Interviewer: The target is the epoxyqueuosine reductase QueH from Actinomycetota, possibly just one domain of it, with this sequence: MKLLLHVCCGPCASGAVPWWKERAGQVLGLFYNPNIHPLLEFRRRLVGSREVAAHVGIELVEDLAYDPEAWFAAVGGGGDSRCSRCIDQRLDRTAAEAAARGCDAFSTSLSISPWQDHAGILACGEAAAERHGVEFLYEDLRSLYGESRRLSREWGIYRQKYCGCVVSEWERYRDAVEGLD

The starting design is a 66-residue minibinder: DEEEEIEEEYERQMEKLMLKLFKRLIKKGPTLDEKKFDKIFKEFFKEYRKINYEFIRKMEEYEEEN

Backbone model:
């Protein structure tokens, strides 16, 4: 089976790719993360993803479109629906790429994170699969989160501190900046 | 070196912009007005684009010289 795996970051891929290689046989990565802010963070996560791809022995397809204003216009800033739209954007692109390349299925490294909306990942993946005529394989990989952190430390991979977007950065650090004037 | 200095200046400018954004968001309190939230971010992204453009331009000039 040829699987296209959406790669959100190096650390997540370090745990997810070996698991999928054992079960799919052939794994191709896709780096598509228009949500990442700021530009140097985008660069760091891209480099980290390339390093992990080399370590785990996969090809990484790179979609380096970077337009934060267009991203914000598409997903908006407020409410719970922002993250769902962000996940949908990334999984829709992954499904389209999987279809174009004749992959048997697609999945995402997002499912390794305990901080993600797993019901949302499943729903967005299934909707993208229906739109593009390619199978979405969901697996809850949260049990591999510890291994992904261990491998990232061992390999010296950049480890991010927030989901990636400017809103998530605000939410991560809002209390630390309260009272600064 | 010159590349590192360009990156450090970008990070300083982005940090100033992020603090400006966060101070505006803190004044709104815990209750989220989606229209005001979106307006604040739209204005933030205009400044953000300028900072990114300057960084790209400076890096291109550095690469042409080296």
């Amino acid at each position: 089976m040829k699987l296209l795996l959406h790669v959100c970051c190096g650390p997540c891929a370090s745990g997810a790719v070996p698991w999928w290689k054992e079960r799919a046989g052939q794994v191709l990565g896709l780096f598509y993360n228009p949500n990442i802010h700021p530009l140097l963070e985008f660069r760091r996560r891209l480099v980290g993803s390339r390093e992990v791809a080399a370590h785990v022995g996969i090809e990484l397809v790179e979609d380096l479109a970077y337009d934060p204003e267009a991203w914000f216009a598409a997903v908006g800033g407020g409410g719970d629906s922002r993250c769902s739209r962000c996940i949908d954007q990334r999984l829709d692109r992954t499904a389209a790429e999987a279809a174009a390349r004749g992959c048997d299925a697609f999945s995402t490294s997002l499912s390794i994170s305990p901080w993600q909306d797993h019901a949302g990942i499943l729903a967005c993946g299934e909707a993208a699969a229906e739109r593009h005529g390619v199978e979405f394989l969901y697996e809850d990989l949260r049990s591999l989160y510890g291994e992904s952190r261990r491998l990232s430390r061992e390999w010296g991979i950049y480890r991010q501190k927030y989901c990636g977007c400017v809103v998530s950065e605000w939410e991560r650090y809002r209390d630390a900046v309260e009272g600064l004037d | 070196d010159e590349e590192e200095e360009i990156e450090e200046e970008y990070e300083r400018q982005m940090e100033k912009l992020m603090l400006k954004l966060f101070k505006r968001l803190i004044k709104k309190g815990p209750t989220l007005d989606e229209k005001k939230f979106d307006k604040i971010f739209k204005e933030f992204f205009k400044e953000y684009r300028k900072i990114n453009y300057e960084f790209i331009r400076k890096m291109e000039e550095y690469e042409e010289e080296n």

How does it sit on the target?

Designer: It has two helices joined by a loop, and the prediction cannot place it reliably. Every structure here is computed, and every verdict on binding is drawn from those modelled interfaces, with nothing measured.

Interviewer: What happens with leucine in place of Phe37 and histidine in place of Phe41, both in the binder's second helix?

Designer: The pair is predicted to be harmful. Neither version finds a dependable position, so contacts cannot explain why. We keep the starting design as the incumbent, the best so far.

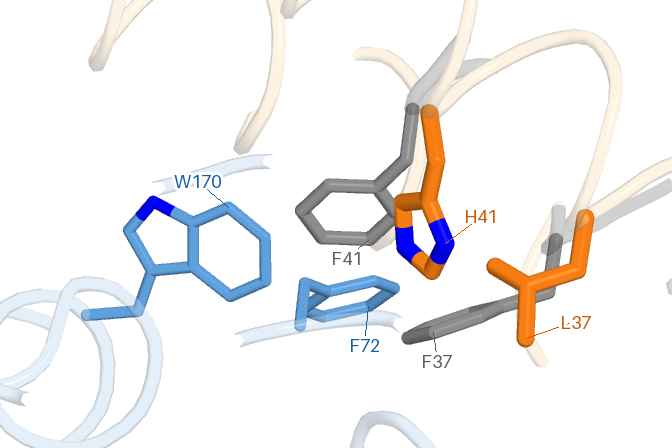
Leucine in place of Phe37 and histidine in place of Phe41 near target Phe72 and Trp170, with the old binder laid onto the new pose, old side chains gray, new ones orange and target residues blue. In every panel, a dashed line is a polar contact in that particular model; the text goes by what most predictions agree on, which may be fewer bonds.

Interviewer: And glutamate in place of Phe37, alone?

Designer: That is predicted to be harmless, with no real gain. An aromatic ring gives way to a negative charge, but the placement stays uncertain and the incumbent stands.

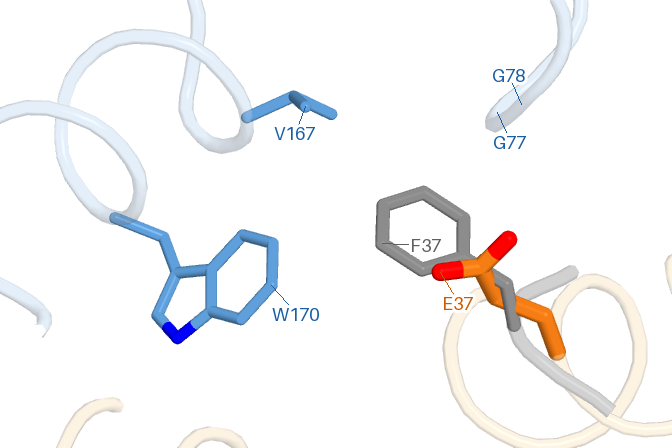
Glutamate in place of Phe37, with target Gly77, Gly78, Val167 and Trp170.

Interviewer: How about methionine in place of Glu7 and isoleucine in place of Leu21 in the first helix, with aspartate in place of Phe41?

Designer: The modelled interface deteriorates, so we drop all three. With no settled pose, I cannot tell which mutation is responsible.

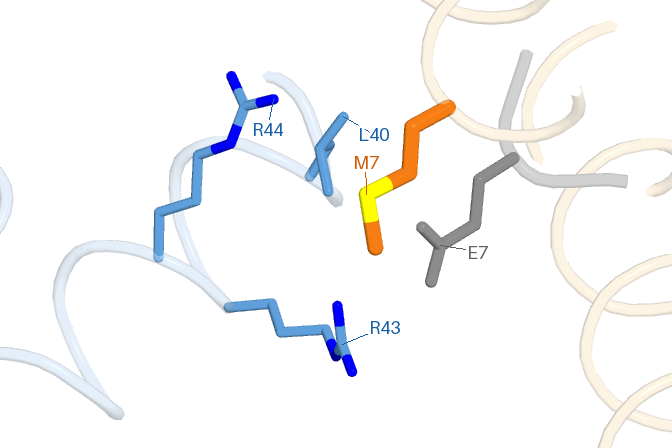
Methionine in place of Glu7, with target Leu40, Arg43 and Arg44.

Interviewer: What about serine in place of Ile26 in the first helix, isoleucine in place of Phe41 and alanine in place of Arg49 in the second?

Designer: Predicted binding is about the same. This mutant does take up a definite position, with Ile41 against the target's Phe72, but Ser26 only grazes target Trp170 and Ala49 only brushes target Glu69. Those small side chains may offer too little surface to help. The incumbent stays.

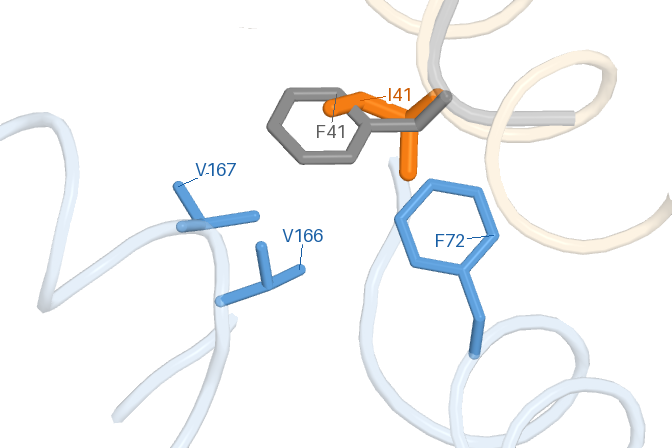
Isoleucine in place of Phe41, with target Phe72, Val166 and Val167.

Interviewer: Tryptophan in place of Met18, in the first helix?

Designer: It is predicted to weaken binding and is discarded. A flexible side chain becomes a bulky, rigid one, though without a trustworthy pose I cannot point to a clash.

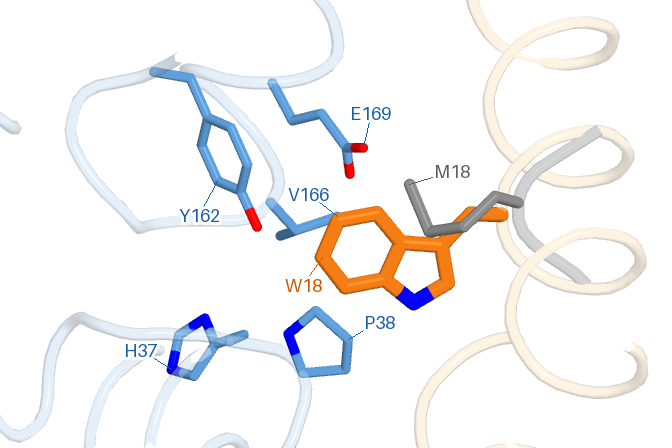
Tryptophan in place of Met18, with target His37, Pro38, Tyr162, Val166 and Glu169.

Interviewer: What does leucine in place of Ile26 do?

Designer: The prediction hardly moves. The two are equally sized and hydrophobic, the binder's position remains unresolved, and we keep isoleucine.

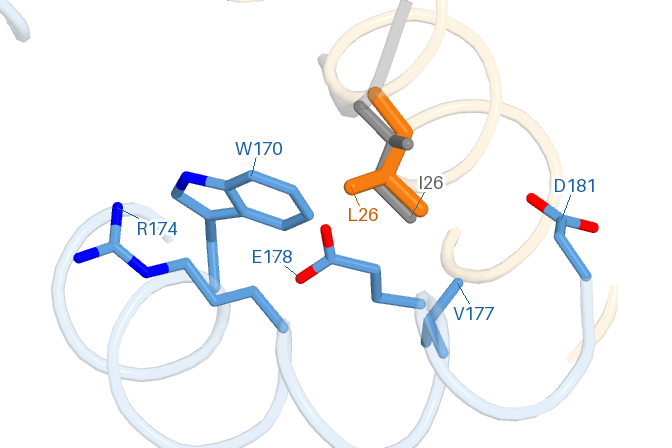
Leucine in place of Ile26, with target Trp170, Arg174, Val177, Glu178 and Asp181.

Interviewer: And histidine in place of Tyr48, in the second helix?

Designer: The modelled interface improves greatly. The previously unplaced binder now has a defined seat, with His48 nestled against the target's Pro38, Tyr66 and Pro68 and hydrogen-bonded to Tyr66. Histidine keeps a flat ring, which suits proline surfaces, but is shorter than tyrosine and has polar atoms in the ring itself. I infer that it fits and bonds where tyrosine is too long. This single mutation gives us a new incumbent.

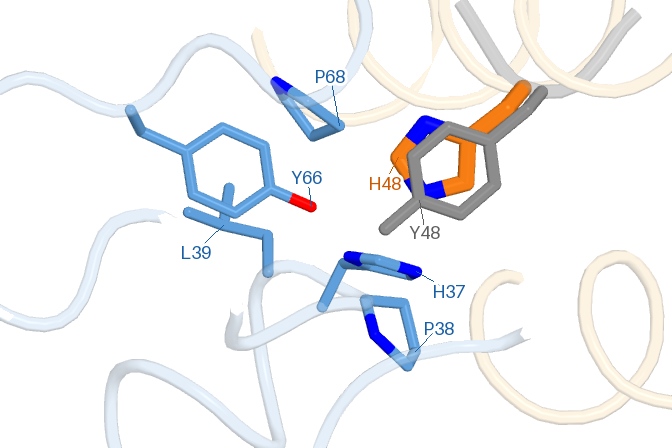
Histidine in place of Tyr48, with target His37, Pro38, Leu39, Tyr66 and Pro68.

Interviewer: On that background, what about isoleucine in place of Met14 in the first helix, glutamate in place of Phe37 and threonine in place of Asn52 in the second?

Designer: Together they are predicted to be helpful, and all three carry forward. Ile14 rests on target Pro38, as methionine does. Position 37 gives up its contact with target Gly78 and just skims Trp170. Where Asn52 only brushes target Leu39 and Tyr66, Thr52 sits firmly against Leu39, perhaps helped by its methyl group.

Elsewhere, the binder's Ile26 gains target Tyr173 and its Phe41 gains target Trp170, while its Arg49 loses packing against target Glu69. Better hydrophobic contact is a plausible explanation, but no one mutation can take the credit.

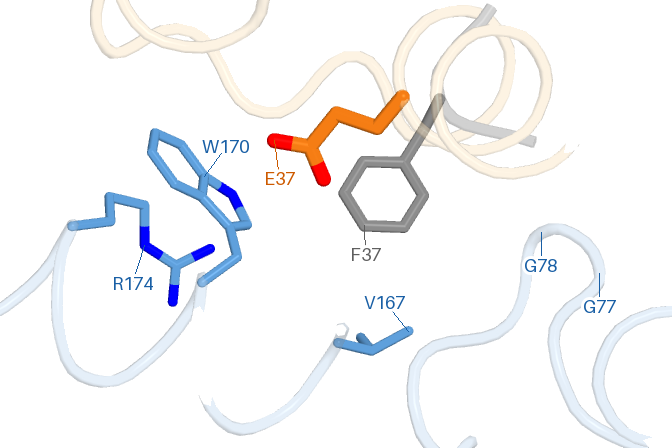
Glutamate in place of Phe37, with target Gly77, Gly78, Val167, Trp170 and Arg174.

Interviewer: How does a mutant fare with asparagine in place of Met18 and leucine in place of Phe22 in the first helix, and tryptophan in place of Phe45 in the second?

Designer: It is predicted to weaken binding sharply, and we reject it. In the incumbent, Met18 touches target Val166 and Glu169, and Phe22 lies across Glu169, Trp170 and Tyr173. Phe45 is surrounded by target His37, Pro68, Glu69, Trp71, Phe72 and Val166.

In the mutant the binder shifts. Asn18 hydrogen-bonds to target Glu169 and Trp170, Leu22 trades Glu169 for Val177, and Trp45 loses His37 and Trp71. The binder's Leu25 and Glu34 lose contacts too, and its Ile26 moves from target Tyr173 to Val177. The new hydrogen bonds apparently cannot make up for the disturbed fit.

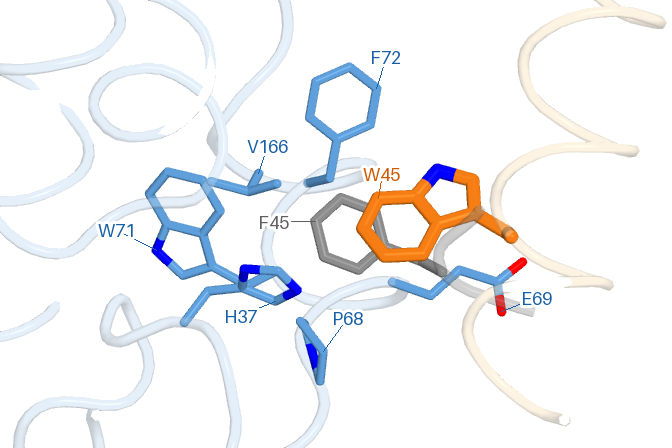
Tryptophan in place of Phe45, with target His37, Pro68, Glu69, Trp71, Phe72 and Val166.

Interviewer: What of proline in place of Ile26 and isoleucine in place of Arg49?

Designer: The modelled interface deteriorates badly, leaving the incumbent in place. Ile26 contacts target Trp170 and Tyr173, whereas proline keeps only Trp170 and may distort the helix. Arg49 forms a salt bridge with target Glu69, which uncharged isoleucine merely grazes. The binder's Phe22 also loses target Tyr173 and its Phe41 loses Trp170, despite new contacts with target Val177 and Glu178. Either mutation could contribute.

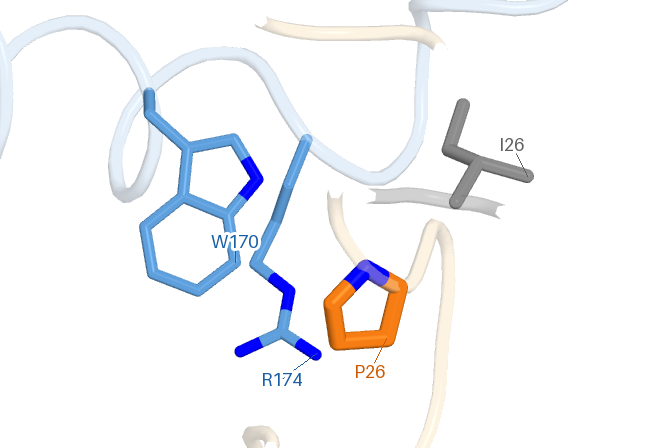
Proline in place of Ile26, with target Trp170 and Arg174 and the old binder laid onto the new pose.

Interviewer: Arginine in place of Glu65, near the binder's end?

Designer: The charge reversal is predicted to be harmless but brings no benefit, so it is not kept. Neither residue has a lasting contact with the target, which probably explains the indifference.

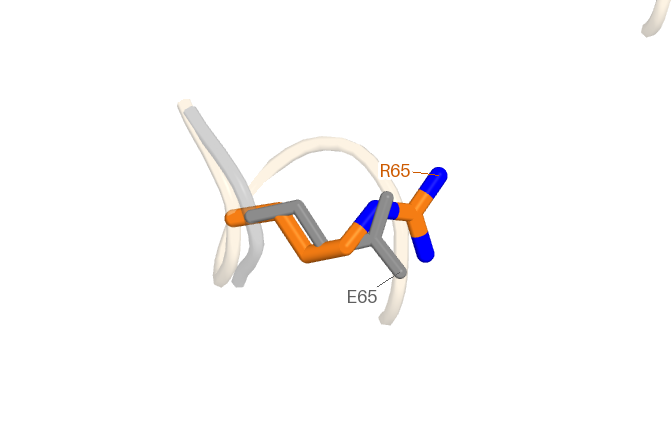
Arginine in place of Glu65, with no target residue close enough to be drawn.

Interviewer: And phenylalanine in place of Tyr10, in the first helix, with methionine in place of Phe41?

Designer: This mutant is predicted to be harmful and goes no further. Tyr10 lies against target Pro38, Leu39 and Leu40 and hydrogen-bonds to the backbone of Leu39. Phenylalanine, lacking the hydroxyl, loses both the bond and the Leu39 contact. Phe41 spans target Phe72, Val166, Val167 and Trp170, while methionine reaches only Phe72. The binder's Phe22 also parts from target Glu169. Both the hydroxyl and the broad ring look useful, though their effects are not separated.

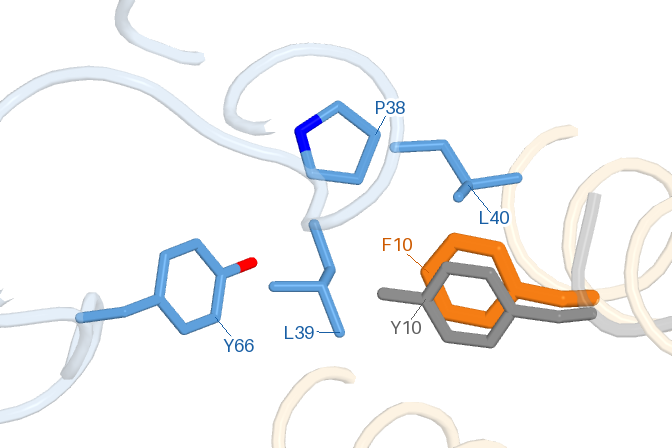
Phenylalanine in place of Tyr10, with target Pro38, Leu39, Leu40 and Tyr66.

Interviewer: What about aspartate in place of Glu11, in the first helix, and glutamine in place of Phe45?

Designer: Predicted binding weakens severely, so neither is adopted. The binder no longer has a reliable position. In the incumbent, Glu11 leans on target Leu40 and Phe45 fills a largely hydrophobic pocket. I suspect polar glutamine is a poor filler, but the shorter reach of aspartate could matter as well.

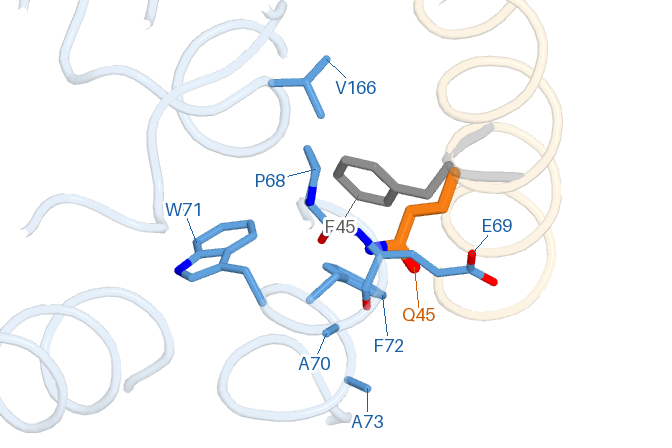
Glutamine in place of Phe45, laid onto the earlier design's pose, with target Pro68, Glu69, Ala70, Trp71, Phe72, Ala73 and Val166.

Interviewer: Valine in place of Thr52 and serine in place of Phe55, both in the second helix?

Designer: They are predicted to be very harmful, and the incumbent holds. Thr52 meets target Leu39, and Phe55 covers Leu39 and Leu40, but the mutant cannot be placed with confidence. Valine is close to threonine in shape, so losing the large ring over those leucines seems the likelier cause, although neither mutation appears alone.

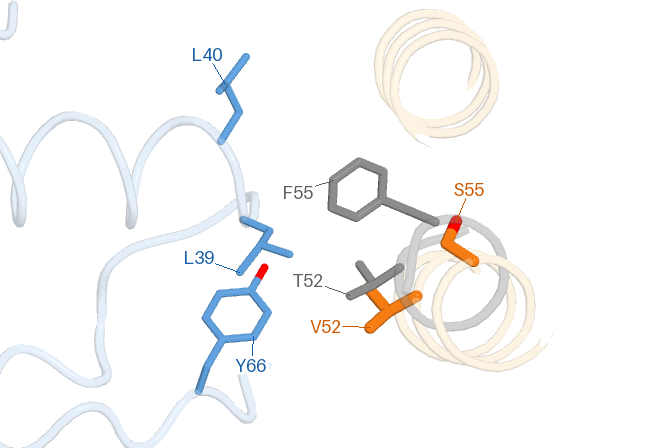
Serine in place of Phe55 and valine in place of Thr52, with target Leu39, Leu40 and Tyr66.

Interviewer: How about aspartate in place of Glu7, threonine in place of Glu34 in the second helix, and threonine in place of Phe45?

Designer: The modelled interface deteriorates greatly, and we set the mutant aside. Its pose becomes uncertain. In the incumbent, Glu7 touches target Leu40 and forms a salt bridge with Arg43, which aspartate may be too short to keep, and Glu34 rests on target Gly78. Threonine is much smaller than Phe45. Tryptophan, glutamine and threonine at 45 all appear in poor mutants, suggesting a pocket particular about shape, though each comes with other mutations.

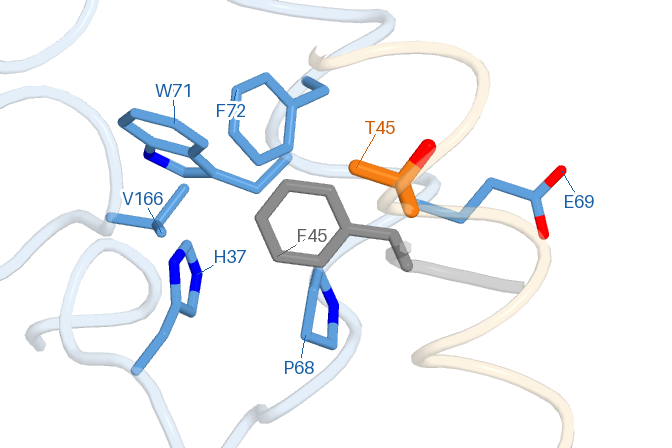
Threonine in place of Phe45, with target His37, Pro68, Glu69, Trp71, Phe72 and Val166.

Interviewer: And leucine in place of Glu34, with tyrosine in place of Phe44, also in the second helix?

Designer: The pair is predicted to strengthen binding and joins the incumbent. Position 34 leaves target Gly78 and lies against Trp170, whose broad ring suits a hydrophobic leucine. Tyr44 keeps phenylalanine's contact with target Val166. The binder's loop residue Leu32 now reaches target Trp170 and its Phe22 gains Val166, while its Phe41 loses Trp170. The gain may come from enclosing that tryptophan, but a contribution from Tyr44 cannot be excluded.

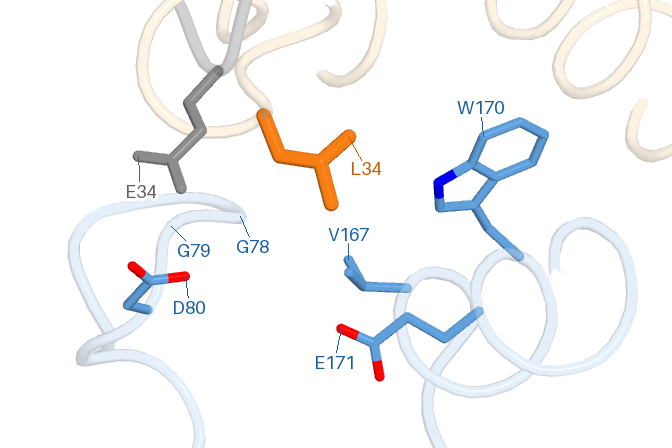
Leucine in place of Glu34, with target Gly78, Gly79, Asp80, Val167, Trp170 and Glu171.

Interviewer: Which design comes out best overall?

Designer: This last incumbent, which carries Ile14, Leu34, Glu37, Tyr44, His48 and Thr52. Its interface is confidently modelled, and it is predicted to bind far better than the start. Its sequence is: DEEEEIEEEYERQIEKLMLKLFKRLIKKGPTLDLKKEDKIFKEYFKEHRKITYEFIRKMEEYEEEN

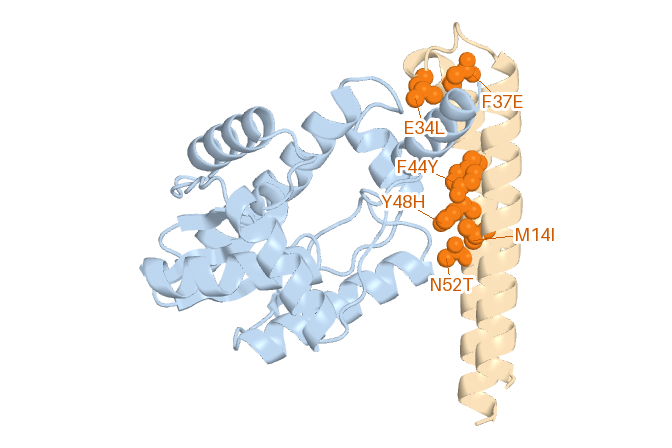
The whole final complex, with the target pale blue, the binder pale orange and the side chains that differ from the start as orange spheres.

Interviewer: So what does this target want from a binder?

Designer: The predictions favor a compact, hydrogen-bonding ring at binder position 48, beside target Pro38 and Tyr66. Histidine there is the one gain traced to a single mutation. They also favor phenylalanine at 45, among target His37, Pro68, Glu69, Phe72 and Val166, and at 41, against Phe72, Val166 and Val167.

On one side, the target's Trp170 and Tyr173 suit a hydrophobic cluster, supplied by the binder's Phe22, Leu25, Ile26, Leu32 and Leu34. On the other, the target's Pro38, Leu39 and Leu40 are covered by the binder's Ile14, Thr52, Phe55, Ile56 and Tyr10, which adds a hydrogen bond to the target backbone. Long charged side chains complete the modelled interface, with the binder's Glu7, Glu11 and Arg49 pairing with target Arg43, Arg44 and Glu69 respectively.

Judging mostly from combined mutations, the predictions argue against small or polar replacements for Phe45 and Phe55, extra bulk at 18 or 45, proline at 26, and giving up the Tyr10 hydroxyl or the salt bridges.